# Side-chain replacements in a nanobody against a DUF402 protein

Target, a DUF402 domain-containing protein from a Chloroflexota bacterium (possibly a single domain of it): MYPIVRVQKLIPDGSVWQRYRAYRLPDVHGVARVYGPAGTRWWNPLGGWVTRTPGISLFHPGHPFVISCHGPDDDKRFYIDIVRASTVGGDLIEYLDLYLDVMIDSARSVSEKDEQHLHRLDAAEQAFVRRARDDVRARIAARDPLFDPGSEYFALPAEAKLLEAVPD

Starting nanobody: QVQLVESGGGLVQAGDSLRLSCAASGRTLKVLQAGWFRQAPGKERERVASIKIKENKPDYADSVKGRFTISRDNAKRTLYLQMNTLKPEDTAVYYCAAKYEWGHDYWGQGTQVTVSS

The two are predicted to dock like this:
């Protein structure tokens, strides 16, 4: 039995940008793990959308990033939000998205997006974002298990594979 | 990488029309859903219009149905929002957004629309 948790991405104006409900998996090395089966419904500024592939997201209040690994088994990809103020509660996980994102495609090519929105942050926050981005890139190059789809952080127990998406 | 750039905003009077454009540049990716949202000062973000690309099916917020039309030109990689019979309550910054694949959501810098009474 895996508890259901709400996940909310905020942006700096304090509003919720995205939200969804998914299953909390057992932590690995103190890192919270959330599993959304294919069919999980998300809400964003354009309304709702439904995932076509499963995903596992990793949360830790000390991380300046949130890591999501998604896709079919032969085409795993990563989406990494640069964040502040992550909180991991029993019912609710929240984090403040600071716009800049790092992506890893299935060929392990690394790219970034939304740099154009950094101007919405003050200079100190922009510097924080760039330092966190550099750390993420360094960890990817060093093959840190947090960014490896084969690591225990992304291990999905067999019984969890049978779960249907949380209805909303 | 992909960038979205809005244009066509401005100051108009109630009853006027405006057409917003959203041009995509950079790498061509498979768009799943595209649309417009807006935010007025002190208000929450509001979905305005969206289109699911595969189904070619538009969807509108109740507040704009019959007045606004979303359309696209794939050859120009451009999304449009035709806004007719504008009202002061339509005053907001309008943003375009596109959903490509899981985790690949893009949105533009926004364009201001101001409707005076």
């Amino acid at each position: 039995m895996y508890p259901i948790v709400r996940v909310q991405k905020l942006i700096p104006d304090g509003s919720v940008w995205q939200r969804y409900r998914a299953y909390r998996l057992p932590d690995v090395h103190g890192v919270a793990r959330v599993y959304g089966p294919a069919g999980t419904r998300w809400w964003n500024p354009l309304g709702g959308w439904v995932t076509r592939t499963p995903g596992i997201s990793l949360f830790h209040p000390g991380h300046p990033f949130v890591i999501s690994c998604h896709g079919p088994d032969d085409d795993k990809r990563f989406y990494i939000d640069i964040v502040r103020a992550s909180t991991v509660g029993g019912d609710l996980i929240e984090y403040l998205d600071l716009y800049l994102d790092v992506m890893i495609d299935s060929a392990r090519s690394v790219s970034e997006k939304d740099e154009q929105h950094l101007h919405r942050l003050d200079a100190a926050e922009q510097a924080f974002v760039r330092r966190a981005r550099d750390d993420v890139r360094a960890r990817i190059a060093a093959r840190d298990p947090l960014f490896d789809p084969g690591s225990e952080y992304f291990a999905l127990p067999a019984e969890a594979k049978l779960l249907e998406a949380v209805p909303d | 990488q992909v960038q979205l750039v809005e244009s066509g905003g401005g100051l108009v009077q109630a009853g006027d029309s405006l057409r917003l454009s959203c041009a995509a540049s950079g790498r061509t990716l498979k768009v799943l859903q595209a649309g417009w949202f807006r935010q007025a000062p002190g208000k929450e973000r509001e979905r305005v219009a969206s289109i699911k690309i595969k189904e070619n099916k538009p969807d509108y917020a109740d507040s704009v149905k019959g007045r606004f039309t979303i359309s696209r030109d794939n050859a120009k990689r451009t999304l449009y929002l035709q806004m007719n019979t504008l009202k002061p309550e339509d005053t907001a910054v309008y943003y375009c957004a596109a959903k490509y694949e899981w985790g690949h959501d893009y949105w533009g810098q926004g364009t201001q629309v101001t409707v005076s009474s």

The site on the target spans strand residues such as Trp17, Trp42, Trp49, His70 and Tyr79, a loop from Asn44 to Gly47, and a helical stretch around His117. The nanobody engages it mainly through CDR3 and the neighbouring framework. Residues are numbered sequentially along each chain, without an antibody numbering scheme.

All structures and effects on binding described here are computed, and none is measured. Each step makes replacements in the template, the best binder so far, and is compared with it.

## 1. Q33M/D105A

Binder Gln33 in CDR1 rests against target Leu46, and Asp105 in CDR3 makes a backbone hydrogen bond to target Lys113. Carrying Q33M/D105A, the modelled complex appears far less stable than the template's.

No reliable pose emerges. Both replacements remove polar groups, but their effects cannot be separated. The starting design remains the template.

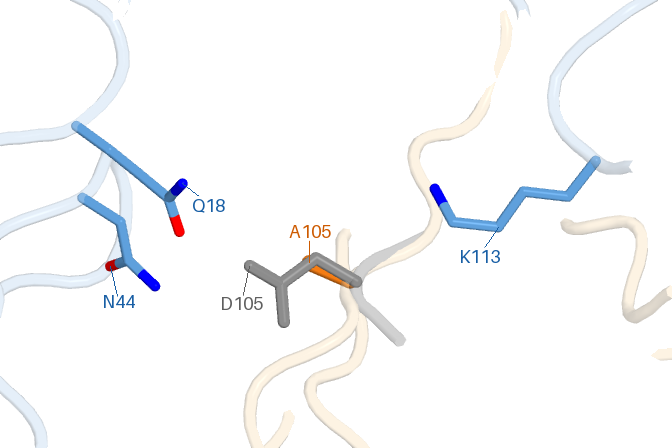
D105A near target Gln18, Asn44 and Lys113, with the variant overlaid on the earlier pose (old side chain gray, new side chain orange, target residues blue). Throughout, dashed lines are the polar contacts of just the one model drawn; the description keeps to bonds found in a majority of the models.

## 2. H104N

Binder His104 in CDR3 lies against target Met103. Under H104N, the predicted affinity moves sharply downward.

The variant cannot be placed with confidence and is dropped. Asparagine lacks the ring that meets the methionine, although that contact hardly explains so large an effect.

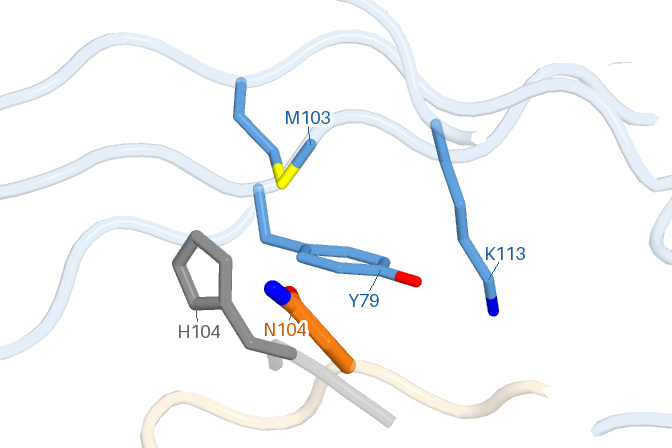
H104N with target Tyr79, Met103 and Lys113.

## 3. K99N/H104T

In CDR3, binder Lys99 leans on target Trp49, and His104 on target Met103. The predicted affinity of the K99N/H104T variant, set against the template, comes out ahead.

Asn99 keeps the Trp49 contact and adds a hydrogen bond to target Asn44, while Thr104 meets target Tyr79. Binder Trp102 exchanges its backbone bond to target His70 for a hydrogen bond to target Ser57. A short, neutral amide may suit the Asn44 loop, but neither replacement can be credited separately. This variant becomes the template.

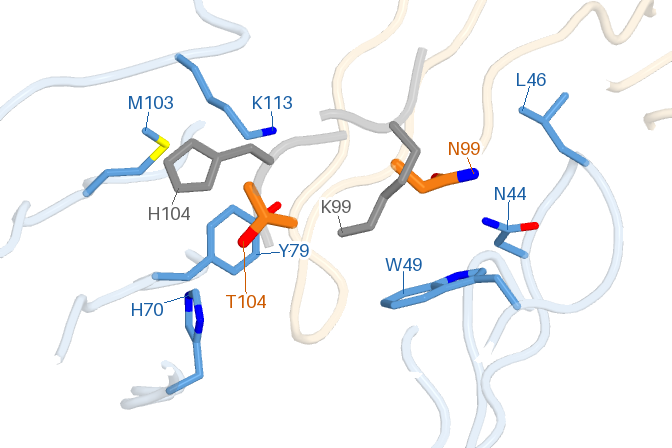
K99N/H104T with target Asn44, Leu46, Trp49, Tyr79 and Met103.

## 4. A34V/G35R

Binder Ala34 and Gly35, at the end of CDR1, only graze target Leu46. Checked in silico, A34V/G35R looks like a major downgrade.

No dependable pose is found, and the template stands. Both replacements add bulk, and arginine also brings a charge toward a hydrophobic leucine, so crowding is a plausible cause.

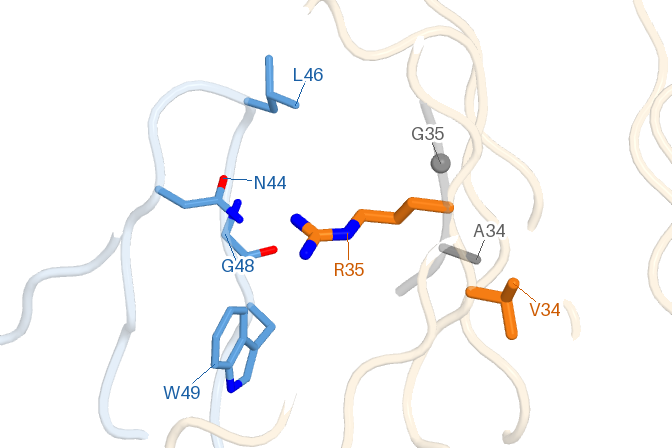
A34V/G35R with target Asn44, Leu46, Gly48 and Trp49.

## 5. L32D/G35F/N99M

Binder Leu32 in CDR1 contacts target Trp49 and Arg52, and Gly35 lies at the edge of target Leu46. Binder Asn99 bonds to target Asn44 and touches Trp49. With L32D/G35F/N99M included, the binder is expected to underperform the template by a wide margin.

The complex has no convincing pose, and the set is discarded. Loss of a hydrophobic contact at 32, bulk at 35 and loss of the amide at 99 could each contribute.

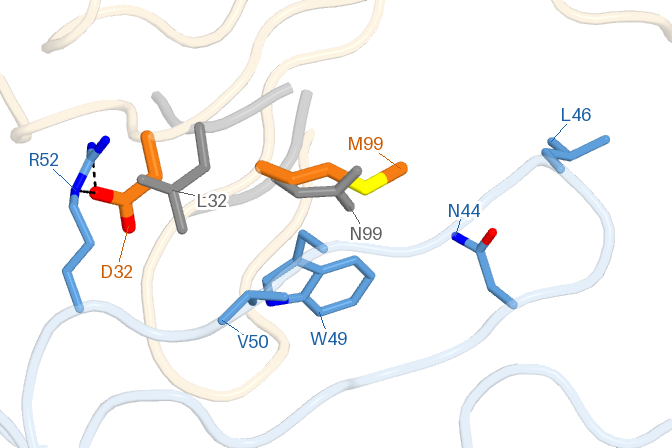
L32D and N99M with target Asn44, Leu46, Trp49 and Arg52.

## 6. N99L

Here binder Asn99, the partner of target Asn44 and Trp49, is replaced alone. Relative to the template, N99L makes the predicted interaction much weaker.

Again the pose is unresolved, so Asn99 stays. Leucine is close to asparagine in size but cannot hydrogen-bond through its side chain. Since lysine also supports a pose, the position probably favors a polar group.

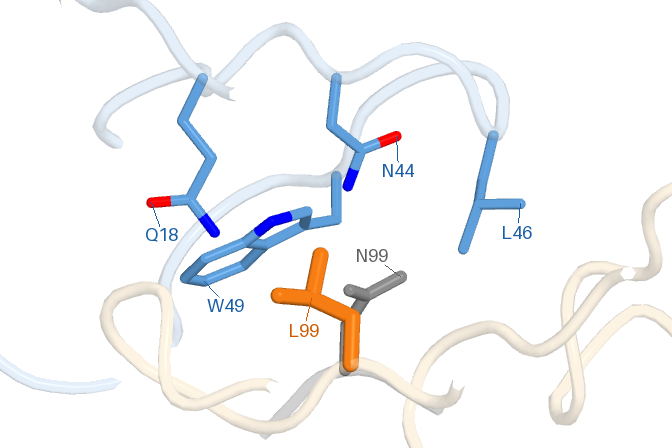
N99L with target Gln18, Asn44, Leu46 and Trp49.

## 7. A97G

Binder Ala97, at the base of CDR3, presses its methyl group against target Leu46. Carrying A97G, the modelled complex appears more stable than the template's.

Gly97 hardly reaches Leu46, but contacts form elsewhere: binder Gln33 meets target Trp49, and binder Glu101 and Asp105 hydrogen-bond to target Thr53 and Asn44, respectively. Asp105 also no longer sits close to the like charge of target Asp114. A few other hydrogen bonds lapse. Removing the methyl may let the binder settle better around the Leu46 loop. A97G is carried forward.

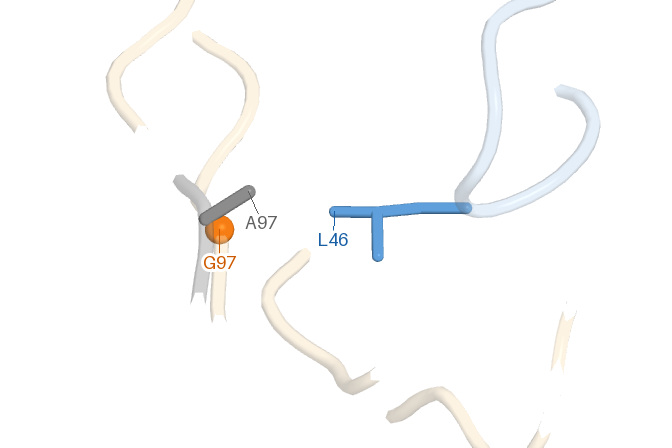
A97G beside target Leu46.

## 8. T104H

Binder Thr104 touches target Tyr79, and T104H restores the starting residue. Under this replacement, the computed affinity moves downward.

His104 hydrogen-bonds to target His70 and contacts Tyr79 and Met103 as well. However, binder Gln33 shifts from target Trp49 toward Asn44 and Leu46, and binder Asp105 loses its bond to target Asn44. These shifts may outweigh the local gain, though the contacts give no clear explanation. The template keeps Thr104.

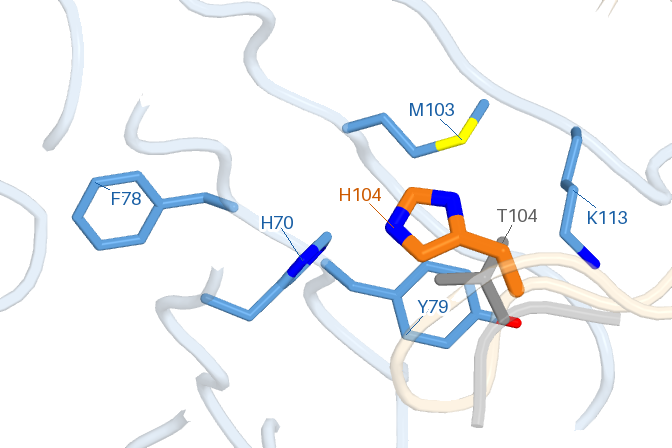
T104H with target His70, Phe78, Tyr79, Met103 and Lys113.

## 9. L32Y/W102Y/Y106E

Binder Leu32 contacts target Trp49 and Arg52, and binder Tyr106 lies along target Lys113. Binder Trp102 fills a pocket lined by target Tyr20, Gly36, Trp42, Gly55 and His70, among others. The predicted affinity of the L32Y/W102Y/Y106E variant comes out far behind the template's.

Glu106 forms a salt bridge with Lys113, but Tyr32 retains only Arg52, and Tyr102 touches only target His70 and Arg77. The vacated pocket is a likely cost, although no replacement is isolated here. None is kept.

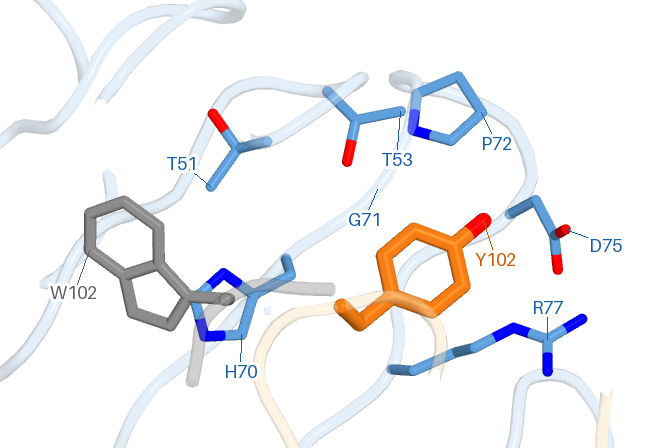
W102Y with target Thr51, Thr53, His70 and Arg77.

## 10. G35V/N99L/Y100F

Binder Gly35 skims target Leu46, Asn99 engages target Asn44 and Trp49, and Tyr100 in CDR3 bonds to Trp49 through the backbone. Evaluated in silico, G35V/N99L/Y100F looks like a large downgrade.

Val35 and Leu99 both contact Leu46, and Phe100 preserves the backbone bond. The bond from position 99 to Asn44 disappears, as do the contacts of binder Gln33 with target Gly48 and Trp49. N99L is already unfavorable alone and may account for much of the loss. The template is unchanged.

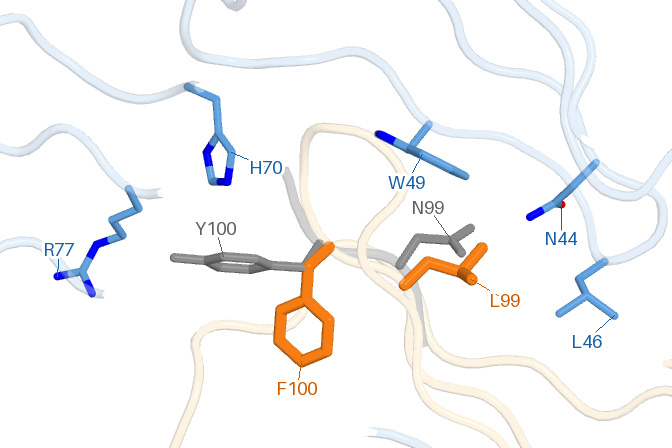
N99L and Y100F with target Asn44, Leu46, Trp49, His70 and Arg77.

## 11. Q33D

Binder Gln33 now hydrogen-bonds to the backbone of target Gly48 and rests on target Trp49. With Q33D included, the binder is predicted to underperform the template.

Asp33 makes only marginal contact with either residue. It is shorter than glutamine and cannot donate a hydrogen bond, which probably leaves it unable to engage the loop. Gln33 is retained.

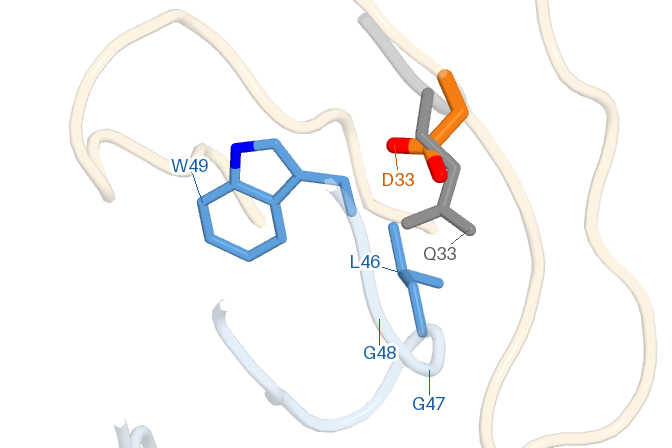
Q33D with target Leu46, Gly47, Gly48 and Trp49.

## 12. K54V/T104H/D105F

Binder Lys54 in CDR2 sits against the like-charged target Arg52, and Thr104 touches target Tyr79. Binder Asp105 hydrogen-bonds to target Trp17, Gln18 and Asn44. Relative to the template, K54V/T104H/D105F makes the predicted interaction stronger.

Val54 has no persistent target contact, so the charge opposition is gone. His104 again meets target His70, Tyr79 and Met103. Phe105 lies against target Trp17, Asn44, Pro45 and Leu46, a largely nonpolar patch suited to a ring, and keeps the backbone bond to target Lys113. Binder Gln33 gains a hydrogen bond to Asn44 as Asn99 loses its own, and the salt bridge from binder Arg45 to target Asp13 lapses.

Because T104H alone is unfavorable, the gain probably depends on K54V, D105F or the combination. All three enter the template.

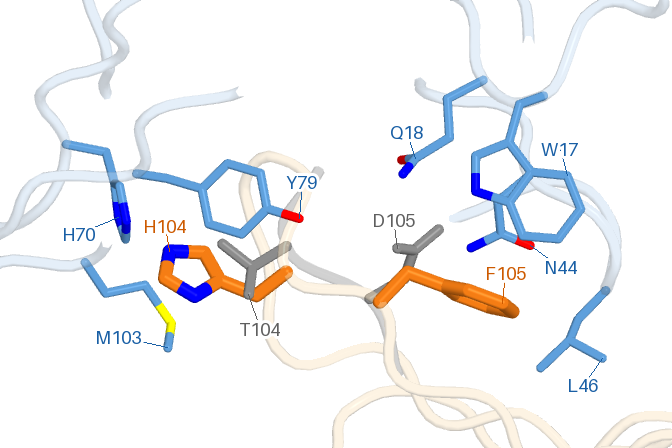
T104H and D105F with target Trp17, Asn44, Leu46, His70, Tyr79 and Met103.

## 13. W102S

Binder Trp102 is enclosed by target Gly36, Trp42, Thr51, Pro54, Gly55 and His70, and bonds to the backbone of target Thr53. Carrying W102S, the modelled complex appears less stable than the template's.

Ser102 only brushes His70, and binder Gln33 loses its contacts with target Asn44, Leu46 and Trp49. Serine is presumably too small for a pocket that tyrosine also fails to occupy in step 9. Trp102 stays.

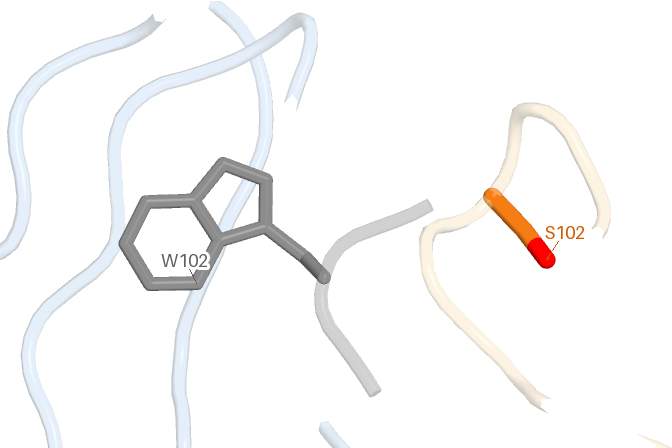
W102S, with the old binder overlaid on the new pose and no target residue near enough to draw.

## 14. G35T

Binder Gly35, in slight contact with target Leu46, is replaced alone. Under G35T, the predicted affinity falls steeply.

Thr35 gains no real hold on Leu46, while binder Gln33 loses target Asn44 and Leu46. Every larger residue tried at 35 appears in a much poorer variant, which suggests little room for a side chain. The glycine is kept.

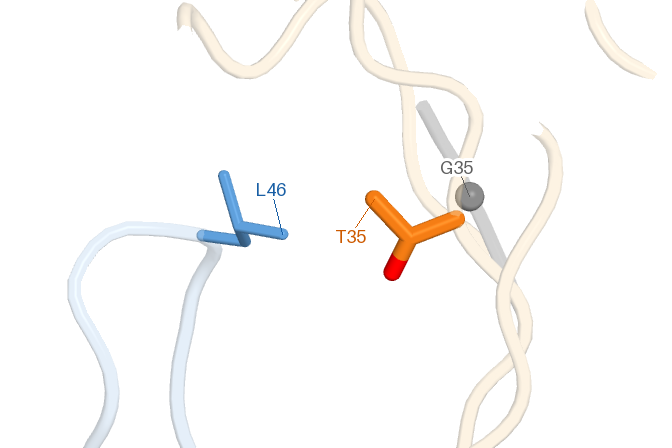
G35T beside target Leu46.

## 15. Q33F/E101L/G103E

Binder Gln33 engages target Asn44, Leu46, Gly48 and Trp49. In CDR3, Glu101 hydrogen-bonds to target Arg52 and Thr53, and the Gly103 backbone bonds to target Gln18 and Tyr79. The computed affinity of the Q33F/E101L/G103E variant comes out far behind the template's.

No trustworthy pose remains, and the variant is set aside. The replacements remove hydrogen-bonding side chains and add a charged one where the backbone meets the target closely. Any of them could be responsible.

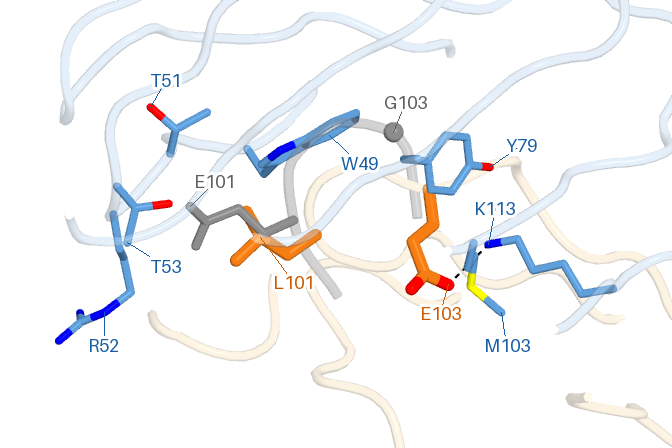
E101L and G103E with target Trp49, Thr51, Arg52, Thr53, Tyr79 and Lys113.

## Final design and requirements of the site

The best design is that of step 12. It differs from the start by K54V/A97G/K99N/D105F, with position 104 back at histidine. Its interface is modelled with confidence, and it is predicted to bind far better than the starting nanobody.

Final nanobody: QVQLVESGGGLVQAGDSLRLSCAASGRTLKVLQAGWFRQAPGKERERVASIKIVENKPDYADSVKGRFTISRDNAKRTLYLQMNTLKPEDTAVYYCGANYEWGHFYWGQGTQVTVSS

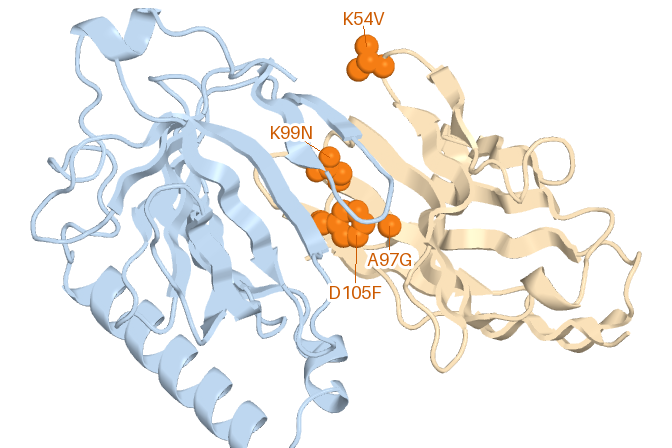
The final complex, with the target in pale blue, the binder in pale orange and side chains that differ from the start as orange spheres.

The predictions favor an interface carried by CDR3, with tryptophan at binder position 102 filling the pocket by target Trp42 and His70. Around the target's Asn44 to Trp49 segment, they favor glutamine at 33, a polar residue such as asparagine at 99, and glycine at 35 and 97. Phenylalanine at 105 and an uncharged residue at 54 are supported only in combination, and the choice between histidine and threonine at 104 may depend on its neighbours.

Binder Leu32, Glu101 and Gly103 also make contacts but are never varied alone. Framework Phe37, Arg45 and Trp107 cover target Trp17 and are untested. The predictions argue against bulk at 35, nonpolar residues at 99, aspartate at 33, asparagine at 104 and a smaller side chain at 102.